Reshaping a nanobody against an N-acetyltransferase from Chloroflexota

The surface this nanobody covers is one face of a helix and the strand that runs beside it, near the N-terminus of the target, an N-acetyltransferase from Chloroflexota. It mixes hydrophobic side chains with charged and polar ones. Every structure and binding outcome here comes from computation, and none has been measured.

Target sequence: MTEEITLCLASADDATAIATLNLLFNEVDESADAIADRMSDPACVETVILAKTADKAIGFALVRVVPSVLYSTPHAELTELYVMDEYRQRGIASDLIAFAEQVAVQKGAGSILVQTGDDNLPALALYKKRGYEEYDLTLRKKLF

Starting nanobody: EVQLVESGGGLVQAGGSLRLSCVASGINVKDDPIAWYRQPPGNERDWVATIFKNNELYADSVKGRFTVSRDNAKNTLYLQMNSLEPEDTATYYCWDHDNQIWGQGTLVTVSS

This is the structural model for those sequences.
Amino acid sequence: MTEEITLCLASADDATAIATLNLLFNEVDESADAIADRMSDPACVETVILAKTADKAIGFALVRVVPSVLYSTPHAELTELYVMDEYRQRGIASDLIAFAEQVAVQKGAGSILVQTGDDNLPALALYKKRGYEEYDLTLRKKLF
Amino acid sequence: EVQLVESGGGLVQAGGSLRLSCVASGINVKDDPIAWYRQPPGNERDWVATIFKNNELYADSVKGRFTVSRDNAKNTLYLQMNSLEPEDTATYYCWDHDNQIWGQGTLVTVSS
Repeated sequence: MTEEITLCLASADDATAIATLNLLFNEVDESADAIADRMSDPACVETVILAKTADKAIGFALVRVVPSVLYSTPHAELTELYVMDEYRQRGIASDLIAFAEQVAVQKGAGSILVQTGDDNLPALALYKKRGYEEYDLTLRKKLF
Repeated sequence: EVQLVESGGGLVQAGGSLRLSCVASGINVKDDPIAWYRQPPGNERDWVATIFKNNELYADSVKGRFTVSRDNAKNTLYLQMNSLEPEDTATYYCWDHDNQIWGQGTLVTVSS
């Protein structure tokens, strides 16, 4: 049977579904209330996109768009991308990326970044198919 | 061979309405993010609206006045433009994001 998958912009009302997906993907046990509060904060710069069946959310993408002091266009980044294992290889991740790109366009961005490990060949193939190219080197420093 | 053909442009008085059409071939409008852009005289193209997977996104300048929609059977997108202002004067283009293909555009002139 073919299950219909829809995409939508999430609101704070989706916080329980987002918390569940976050635990599955990142193994981070943030409460739905905390997520809802963060999403409702006027300072929130992330947009959550959900992929859903009729019964449940089965994937998400997060896109962050932040203003720039020095440039007229904001900086955009795809910060999370996840689809539950049993729903993979159906083009859902590609659709989530496409929608995140449109959200970035809506918010005035001219480009969008994503970070992934150089050994994550499936993700690299997906991003390259969608037109992403190698750009810069990411360096990390712990501050605490 | 992806093609997008816009139509429906014309001259309209401020406060009026127009509906633009974008007929697609070589793709299915239900599958790709398809957007409307506009290019005011002497300016760069500005994003107006996008439709993708039953989701609609709008530029702040047109929210509440413009509505994007599609007819999958006719493989056509529409832009319903209400409460038109002289600032809406532009050539309007259809854009297929995934194939990066523009239509030829349709001119909308809003007179005061």

Residues are numbered sequentially along each chain, with no antibody numbering scheme. At the outset, binder Phe52 rests on target Asp95, Ala98 and Phe99, while binder Thr50 hydrogen-bonds to target Gln102. From CDR3, His97 hydrogen-bonds to target Glu101 and Asp98 forms a salt bridge with target Arg130. Each step changes the binder and is compared with the parent sequence, the best design so far.

The first step makes three CDR2 changes: Lys53→Phe, Asn55→Gly and Leu57→Gly. Binding-wise, the variant is predicted to be improved. Lys53 hardly reached the target, whereas Phe53 lies against target Ser94, Asp95 and Arg130 and bonds to Asp95 through its backbone. Position 55 trades a hydrogen bond to the target's Leu7 backbone for one from its own backbone to Asp95, and position 57 gives up its packing along the helix. The whole pose shifts, bringing binder Phe52 onto target Leu7 and binder Trp47 onto target Phe99. The credit cannot be divided, and all three changes enter the parent sequence.

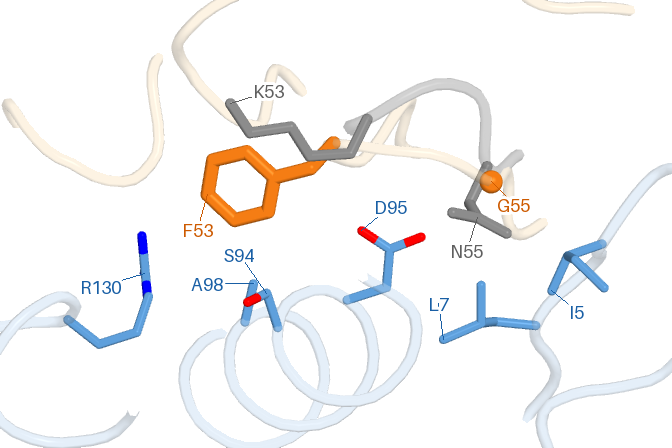
Lys53→Phe and Asn55→Gly near target Leu7, Ser94, Asp95 and Arg130, with the old binder laid onto the new pose, old side chains gray, new ones orange and target residues blue. The close-ups each come from a single predicted structure, whose polar contacts are dashed; the discussion ignores those that don't recur across predictions.

Next come Thr50→Ile and Asn54→His. Taken together, they appear to disfavor predicted binding strongly, and the model cannot place the binder reliably. In the parent, Thr50 hydrogen-bonds to target Gln102, and Asn54 to the backbone of target Arg90 and Gly91. Isoleucine has no hydroxyl, and histidine may fit poorly where a compact amide sat. Either could be responsible, and neither is kept.

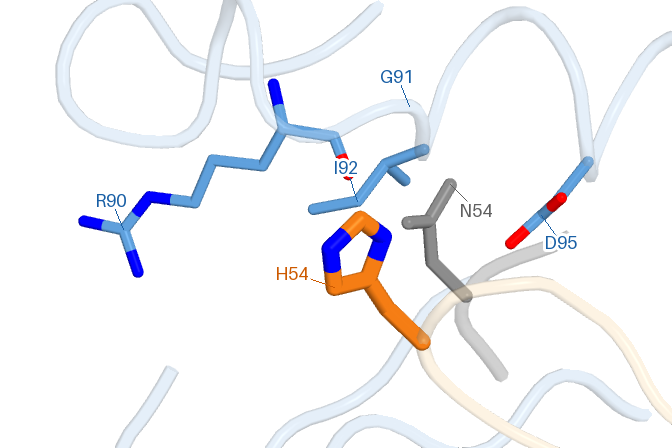
Asn54→His beside target Arg90, Gly91, Ile92 and Asp95.

The following step is Gly55→Asp alone. Next to the parent sequence, this variant is predicted to bind far worse, with no trustworthy pose. Gly55 bonds through its backbone to target Asp95, so the new carboxylate would probably crowd another negative charge. Asparagine sat here in the starting design, but that was a different pose. Glycine stays.

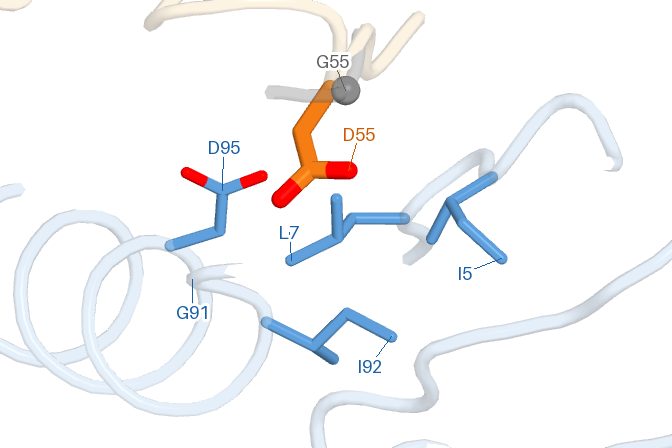
Gly55→Asp near target Ile5, Leu7 and Asp95, with the variant laid onto the parent's pose.

Pro33→Phe, Phe52→Tyr and Asn54→Leu are tried together. Computed affinity is far lower than the parent's, and no dependable complex emerges. Pro33 only grazed target Ala98, but Phe52 sat among target Leu7, Asp95, Ala98 and Phe99. Leucine also cannot make Asn54's side-chain hydrogen bonds. That loss is one plausible cause among several, and the set is dropped.

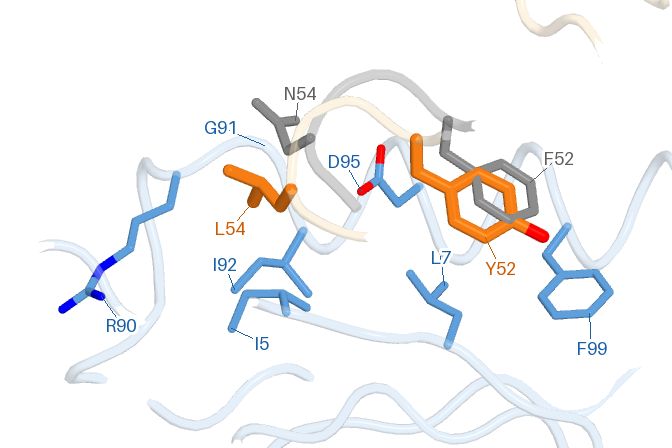
Phe52→Tyr and Asn54→Leu near target Leu7, Gly91, Asp95 and Phe99, with the variant laid onto the parent's pose.

In CDR3, the next change is Asp98→Thr. Modeling suggests that the binder retains about the same affinity. Binder Asp98 paired with target Arg130 but also lay near the like charge of target Glu101, and threonine makes no lasting contact. The attraction and repulsion may have roughly cancelled, a reminder that a salt bridge need not be a net benefit. The parent is unchanged.

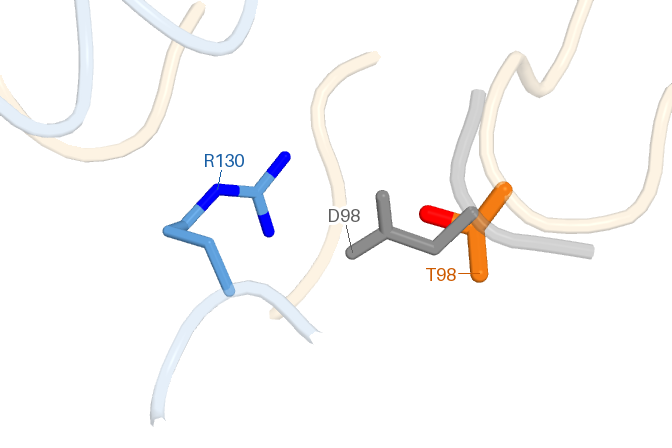
Asp98→Thr with target Arg130.

Gly55→Leu, Gly57→Asp and Tyr58→Asn follow. For the modelled complex, this is a sharply affinity-reducing combination, and it leaves the pose uncertain. Gly55 bonded to target Asp95, while Gly57 and Tyr58 only brushed target Leu7. The two glycines may let this stretch lie close to the target, leaving little room for side chains. The parent stands.

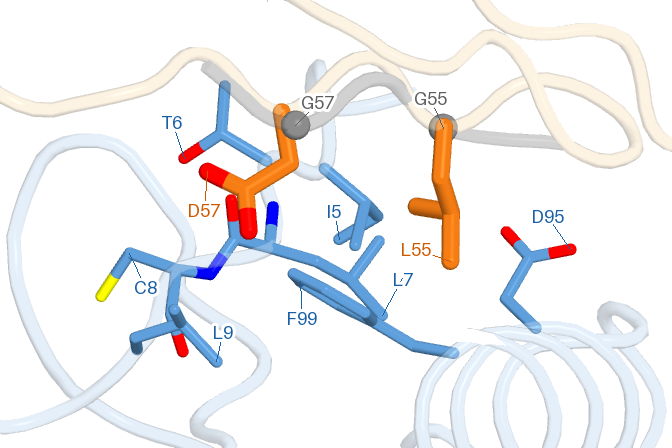
Gly55→Leu and Gly57→Asp near target Leu7, Leu9, Asp95 and Phe99, with the variant laid onto the parent's pose.

Another step pairs Pro33→Phe with Phe52→Ile. Binding-wise, the variant is predicted to be severely impaired, and it finds no convincing pose. Branched isoleucine may not cover target Leu7, Ala98 and Phe99 as the flat ring did. A bulky replacement for Pro33, previously just within reach of target Ala98, could equally be at fault. Both are discarded.

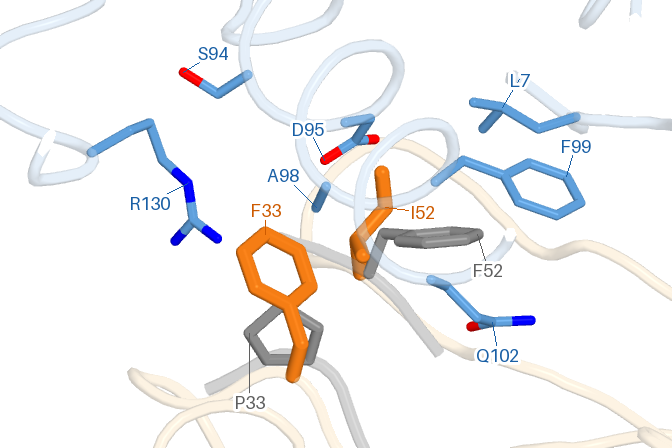
Phe52→Ile and Pro33→Phe near target Leu7, Ala98, Phe99 and Gln102, with the variant laid onto the parent's pose.

Phe53→Gln and Glu56→Trp come next. As a pair, they appear to disfavor binding in the model. Gln53 keeps the backbone bond to target Asp95 but loses the ring's packing on Ser94, Asp95 and Arg130. Trp56 keeps the backbone pairing with target Leu7, extends it to Ile5, and leans on Glu4 and Thr6. Those additions may not repay the lost ring, and the parent is retained.

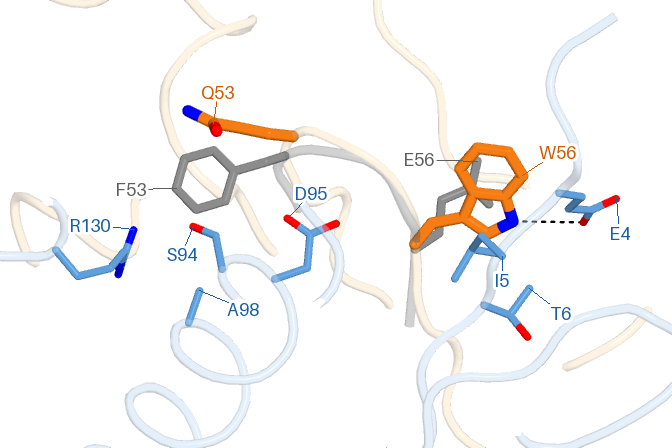
Glu56→Trp and Phe53→Gln with target Glu4, Thr6, Ser94, Asp95 and Arg130.

The next step combines Phe52→Tyr and Glu56→Pro. Against the parent sequence, the variant is expected to bind far worse. Tyr52 touches the same target residues as phenylalanine, and Pro56 still pairs with the Leu7 backbone while contacting Glu4. Nearby, however, binder Phe53 loses its packing on target Ser94 and Arg130. An added hydroxyl or a stiffer backbone may displace the loop, though the contacts do not fully explain so large a drop. Neither change is adopted.

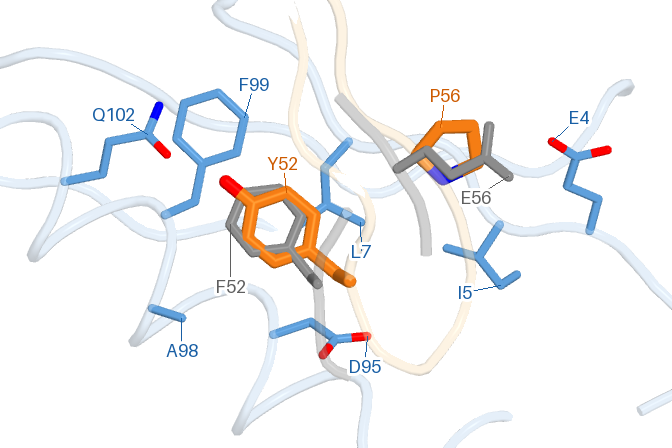
Phe52→Tyr and Glu56→Pro with target Glu4, Leu7, Asp95 and Phe99.

Thr50→Ala, Phe53→Tyr and Asp98→Ser are made together. Predicted affinity is much lower, with no reliable placement. Alanine cannot hydrogen-bond to target Gln102, tyrosine adds a hydroxyl to the ring that lay on target Ser94 and Arg130, and serine removes the salt bridge. Since Asp98→Thr was tolerated, suspicion falls more on the first two. All are set aside.

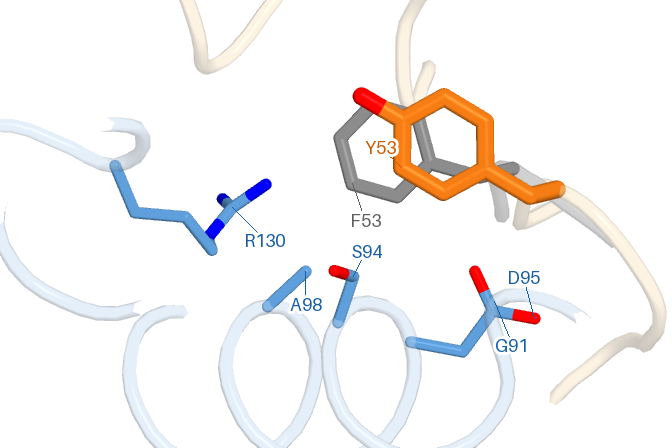
Phe53→Tyr near target Ser94, Asp95, Ala98 and Arg130.

Phe52→Asn is then tested alone. Modeling suggests that the binder loses a great deal of affinity, along with any well-defined pose. A small polar amide is probably a poor substitute for a ring lying against target Leu7, Ala98 and Phe99. With no other change involved, this is direct evidence that position 52 matters, and phenylalanine remains.

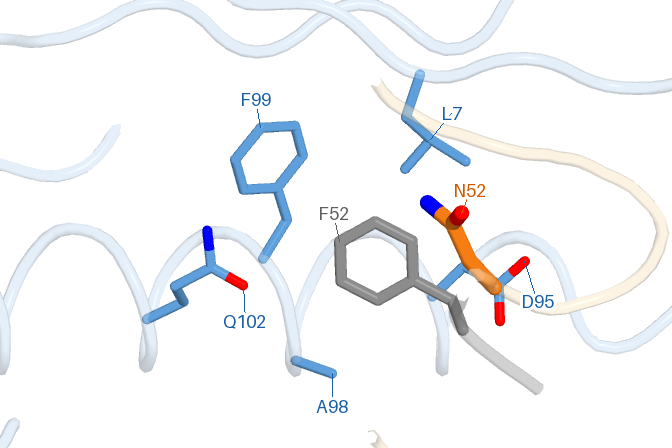
Phe52→Asn near target Leu7, Asp95, Ala98 and Phe99, with the variant laid onto the parent's pose.

Phe53→Trp is also tested alone. For the modelled complex, it is an affinity-enhancing change. The indole keeps phenylalanine's contacts with target Ser94, Asp95 and Arg130 and reaches Ala98 as well, while binder Asn54 gains a further hydrogen bond to target Asp95. The broader ring probably covers more of this patch, and aromatic faces generally sit well against arginine. Trp53 joins the parent sequence.

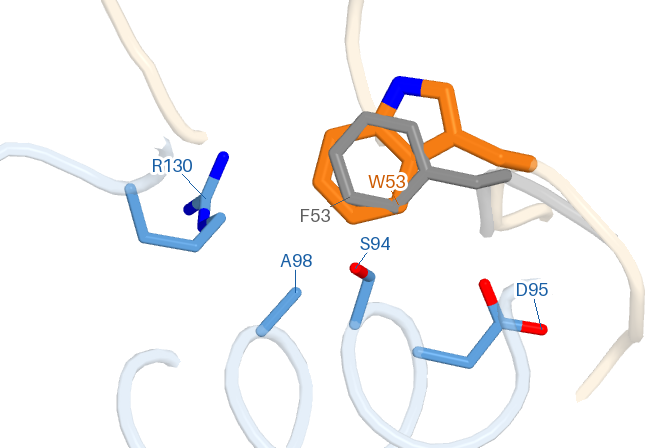
Phe53→Trp with target Ser94, Asp95, Ala98 and Arg130.

Trp53→Arg, Gly57→Phe and His97→Asn follow. Binding-wise, the variant is predicted to be badly impaired, and its position on the target is unresolved. Arginine puts a positive charge where the indole met target Arg130, and phenylalanine adds bulk near target Leu7. His97, which bonded to the target's Ala98 backbone and rested on Glu101 and Gln102, is gone too. Any of these could hurt, and none is kept.

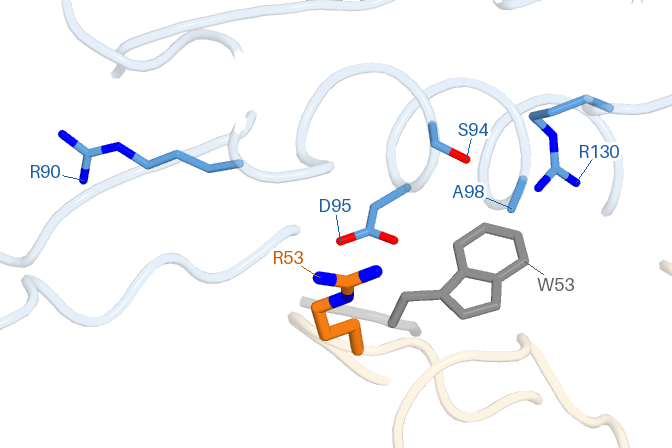
Trp53→Arg near target Ser94, Asp95, Ala98 and Arg130.

The next pair is Glu56→Thr and Asp98→Lys. Taken together, they appear to favor binding in the model. Thr56 preserves the backbone pairing with target Ile5 and Leu7, and threonine generally suits strand-like geometry. Lys98 makes no persistent contact, so both the salt bridge to target Arg130 and the repulsion from Glu101 disappear. Binder His97 gains a hydrogen bond to Glu101 and binder Gln100 meets target Val105, although Trp53 no longer packs against Asp95. Removing acids near target Glu4 and Glu101 may help, but the two effects cannot be separated. Both changes are carried forward.

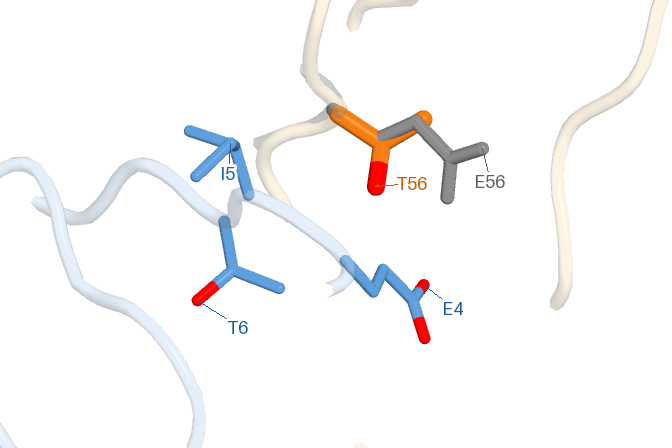
Glu56→Thr beside target Glu4, Ile5 and Thr6.

Ala35→Met, Thr56→Ile and Trp95→Phe are tried next. Relative to the parent sequence, the variant is predicted to bind far worse. Met35 gains packing on target Gln102 and Ile56 keeps the strand pairing, but Phe95 fails to hold binder Trp95's contacts with target Gln102 and Val105. Binder Tyr37 also stops packing on target Gln106, and Trp47 on target Leu9. The smaller ring is a likely contributor, though it is not isolated. The parent stays.

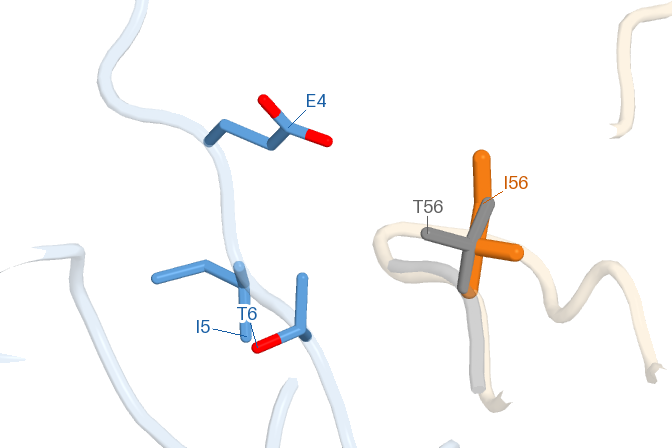
Thr56→Ile beside target Glu4, Ile5 and Thr6.

Gly57→Tyr is made by itself. Computed affinity is far lower, and no credible pose is found. Gly57 scarcely contacts target Leu7, which might look like a gap to fill. Although leucine fitted here in the starting pose, the shifted one seems to lack room for a ring, or to need glycine's backbone flexibility. Glycine is kept.

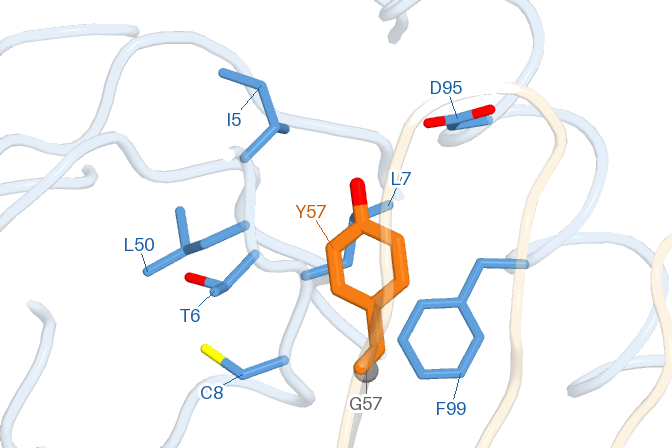
Gly57→Tyr near target Leu7, Cys8 and Phe99, with the variant laid onto the parent's pose.

Trp53→Lys is combined with Trp95→Gln. Modeling suggests that the binder loses much of its affinity. Lys53 only skims target Asp95, abandoning Ser94, Ala98 and Arg130, while Gln95 has no stable contact where the indole lay on target Gln102 and Val105. Flexible polar chains seem unable to replace these broad rings, though their shares of the loss are unknown. Neither is kept.

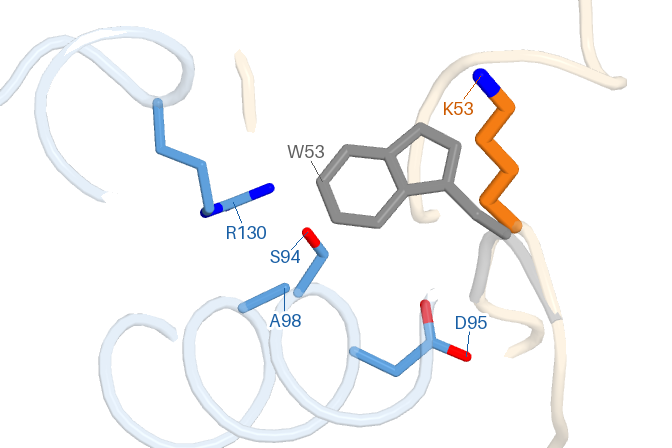
Trp53→Lys near target Ser94, Asp95, Ala98 and Arg130.

The best design overall carries Lys53→Trp, Asn55→Gly, Glu56→Thr, Leu57→Gly and Asp98→Lys. It is predicted to bind far better than the starting nanobody, through a confidently modelled interface.

Final nanobody: EVQLVESGGGLVQAGGSLRLSCVASGINVKDDPIAWYRQPPGNERDWVATIFWNGTGYADSVKGRFTVSRDNAKNTLYLQMNSLEPEDTATYYCWDHKNQIWGQGTLVTVSS

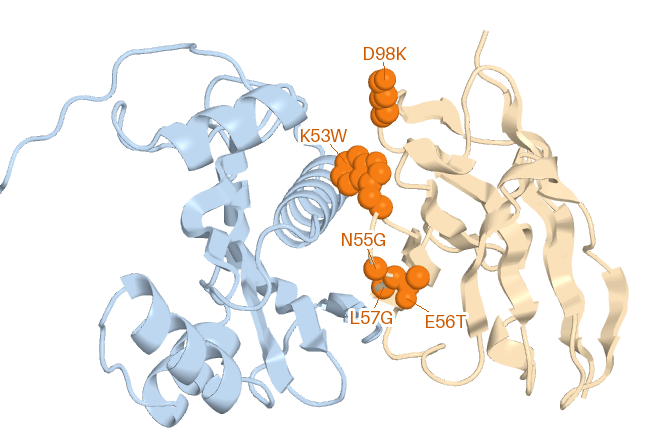
The whole final complex, with the target pale blue, the binder pale orange and side chains that differ from the start as orange spheres.

On this target, the predictions favor aromatic rings along the helix: phenylalanine at binder position 52 against target Leu7, Ala98 and Phe99, and tryptophan at 53 against Ser94, Ala98 and Arg130. Both preferences rest on single changes. Binder Trp95, on target Gln102 and Val105, also looks worth keeping, though it was only replaced in combinations. Framework Trp47 and Tyr37, never varied, cover target Leu9, Phe99 and Gln106.

Around these rings, the predictions favor a close-fitting CDR2, with glycine at 55 and 57 and the backbone of Thr56 paired with target Ile5 and Leu7. They are consistent with keeping the binder's hydrogen-bonding side chains: Thr50 for target Gln102, Asn54 for Gly91 and Asp95, and His97 for Ala98 and Glu101. The salt bridge from binder position 98 appears dispensable. What they discourage is a small polar residue at 52, a flexible polar chain at 53, an acid at 55 beside target Asp95, and bulk at 57.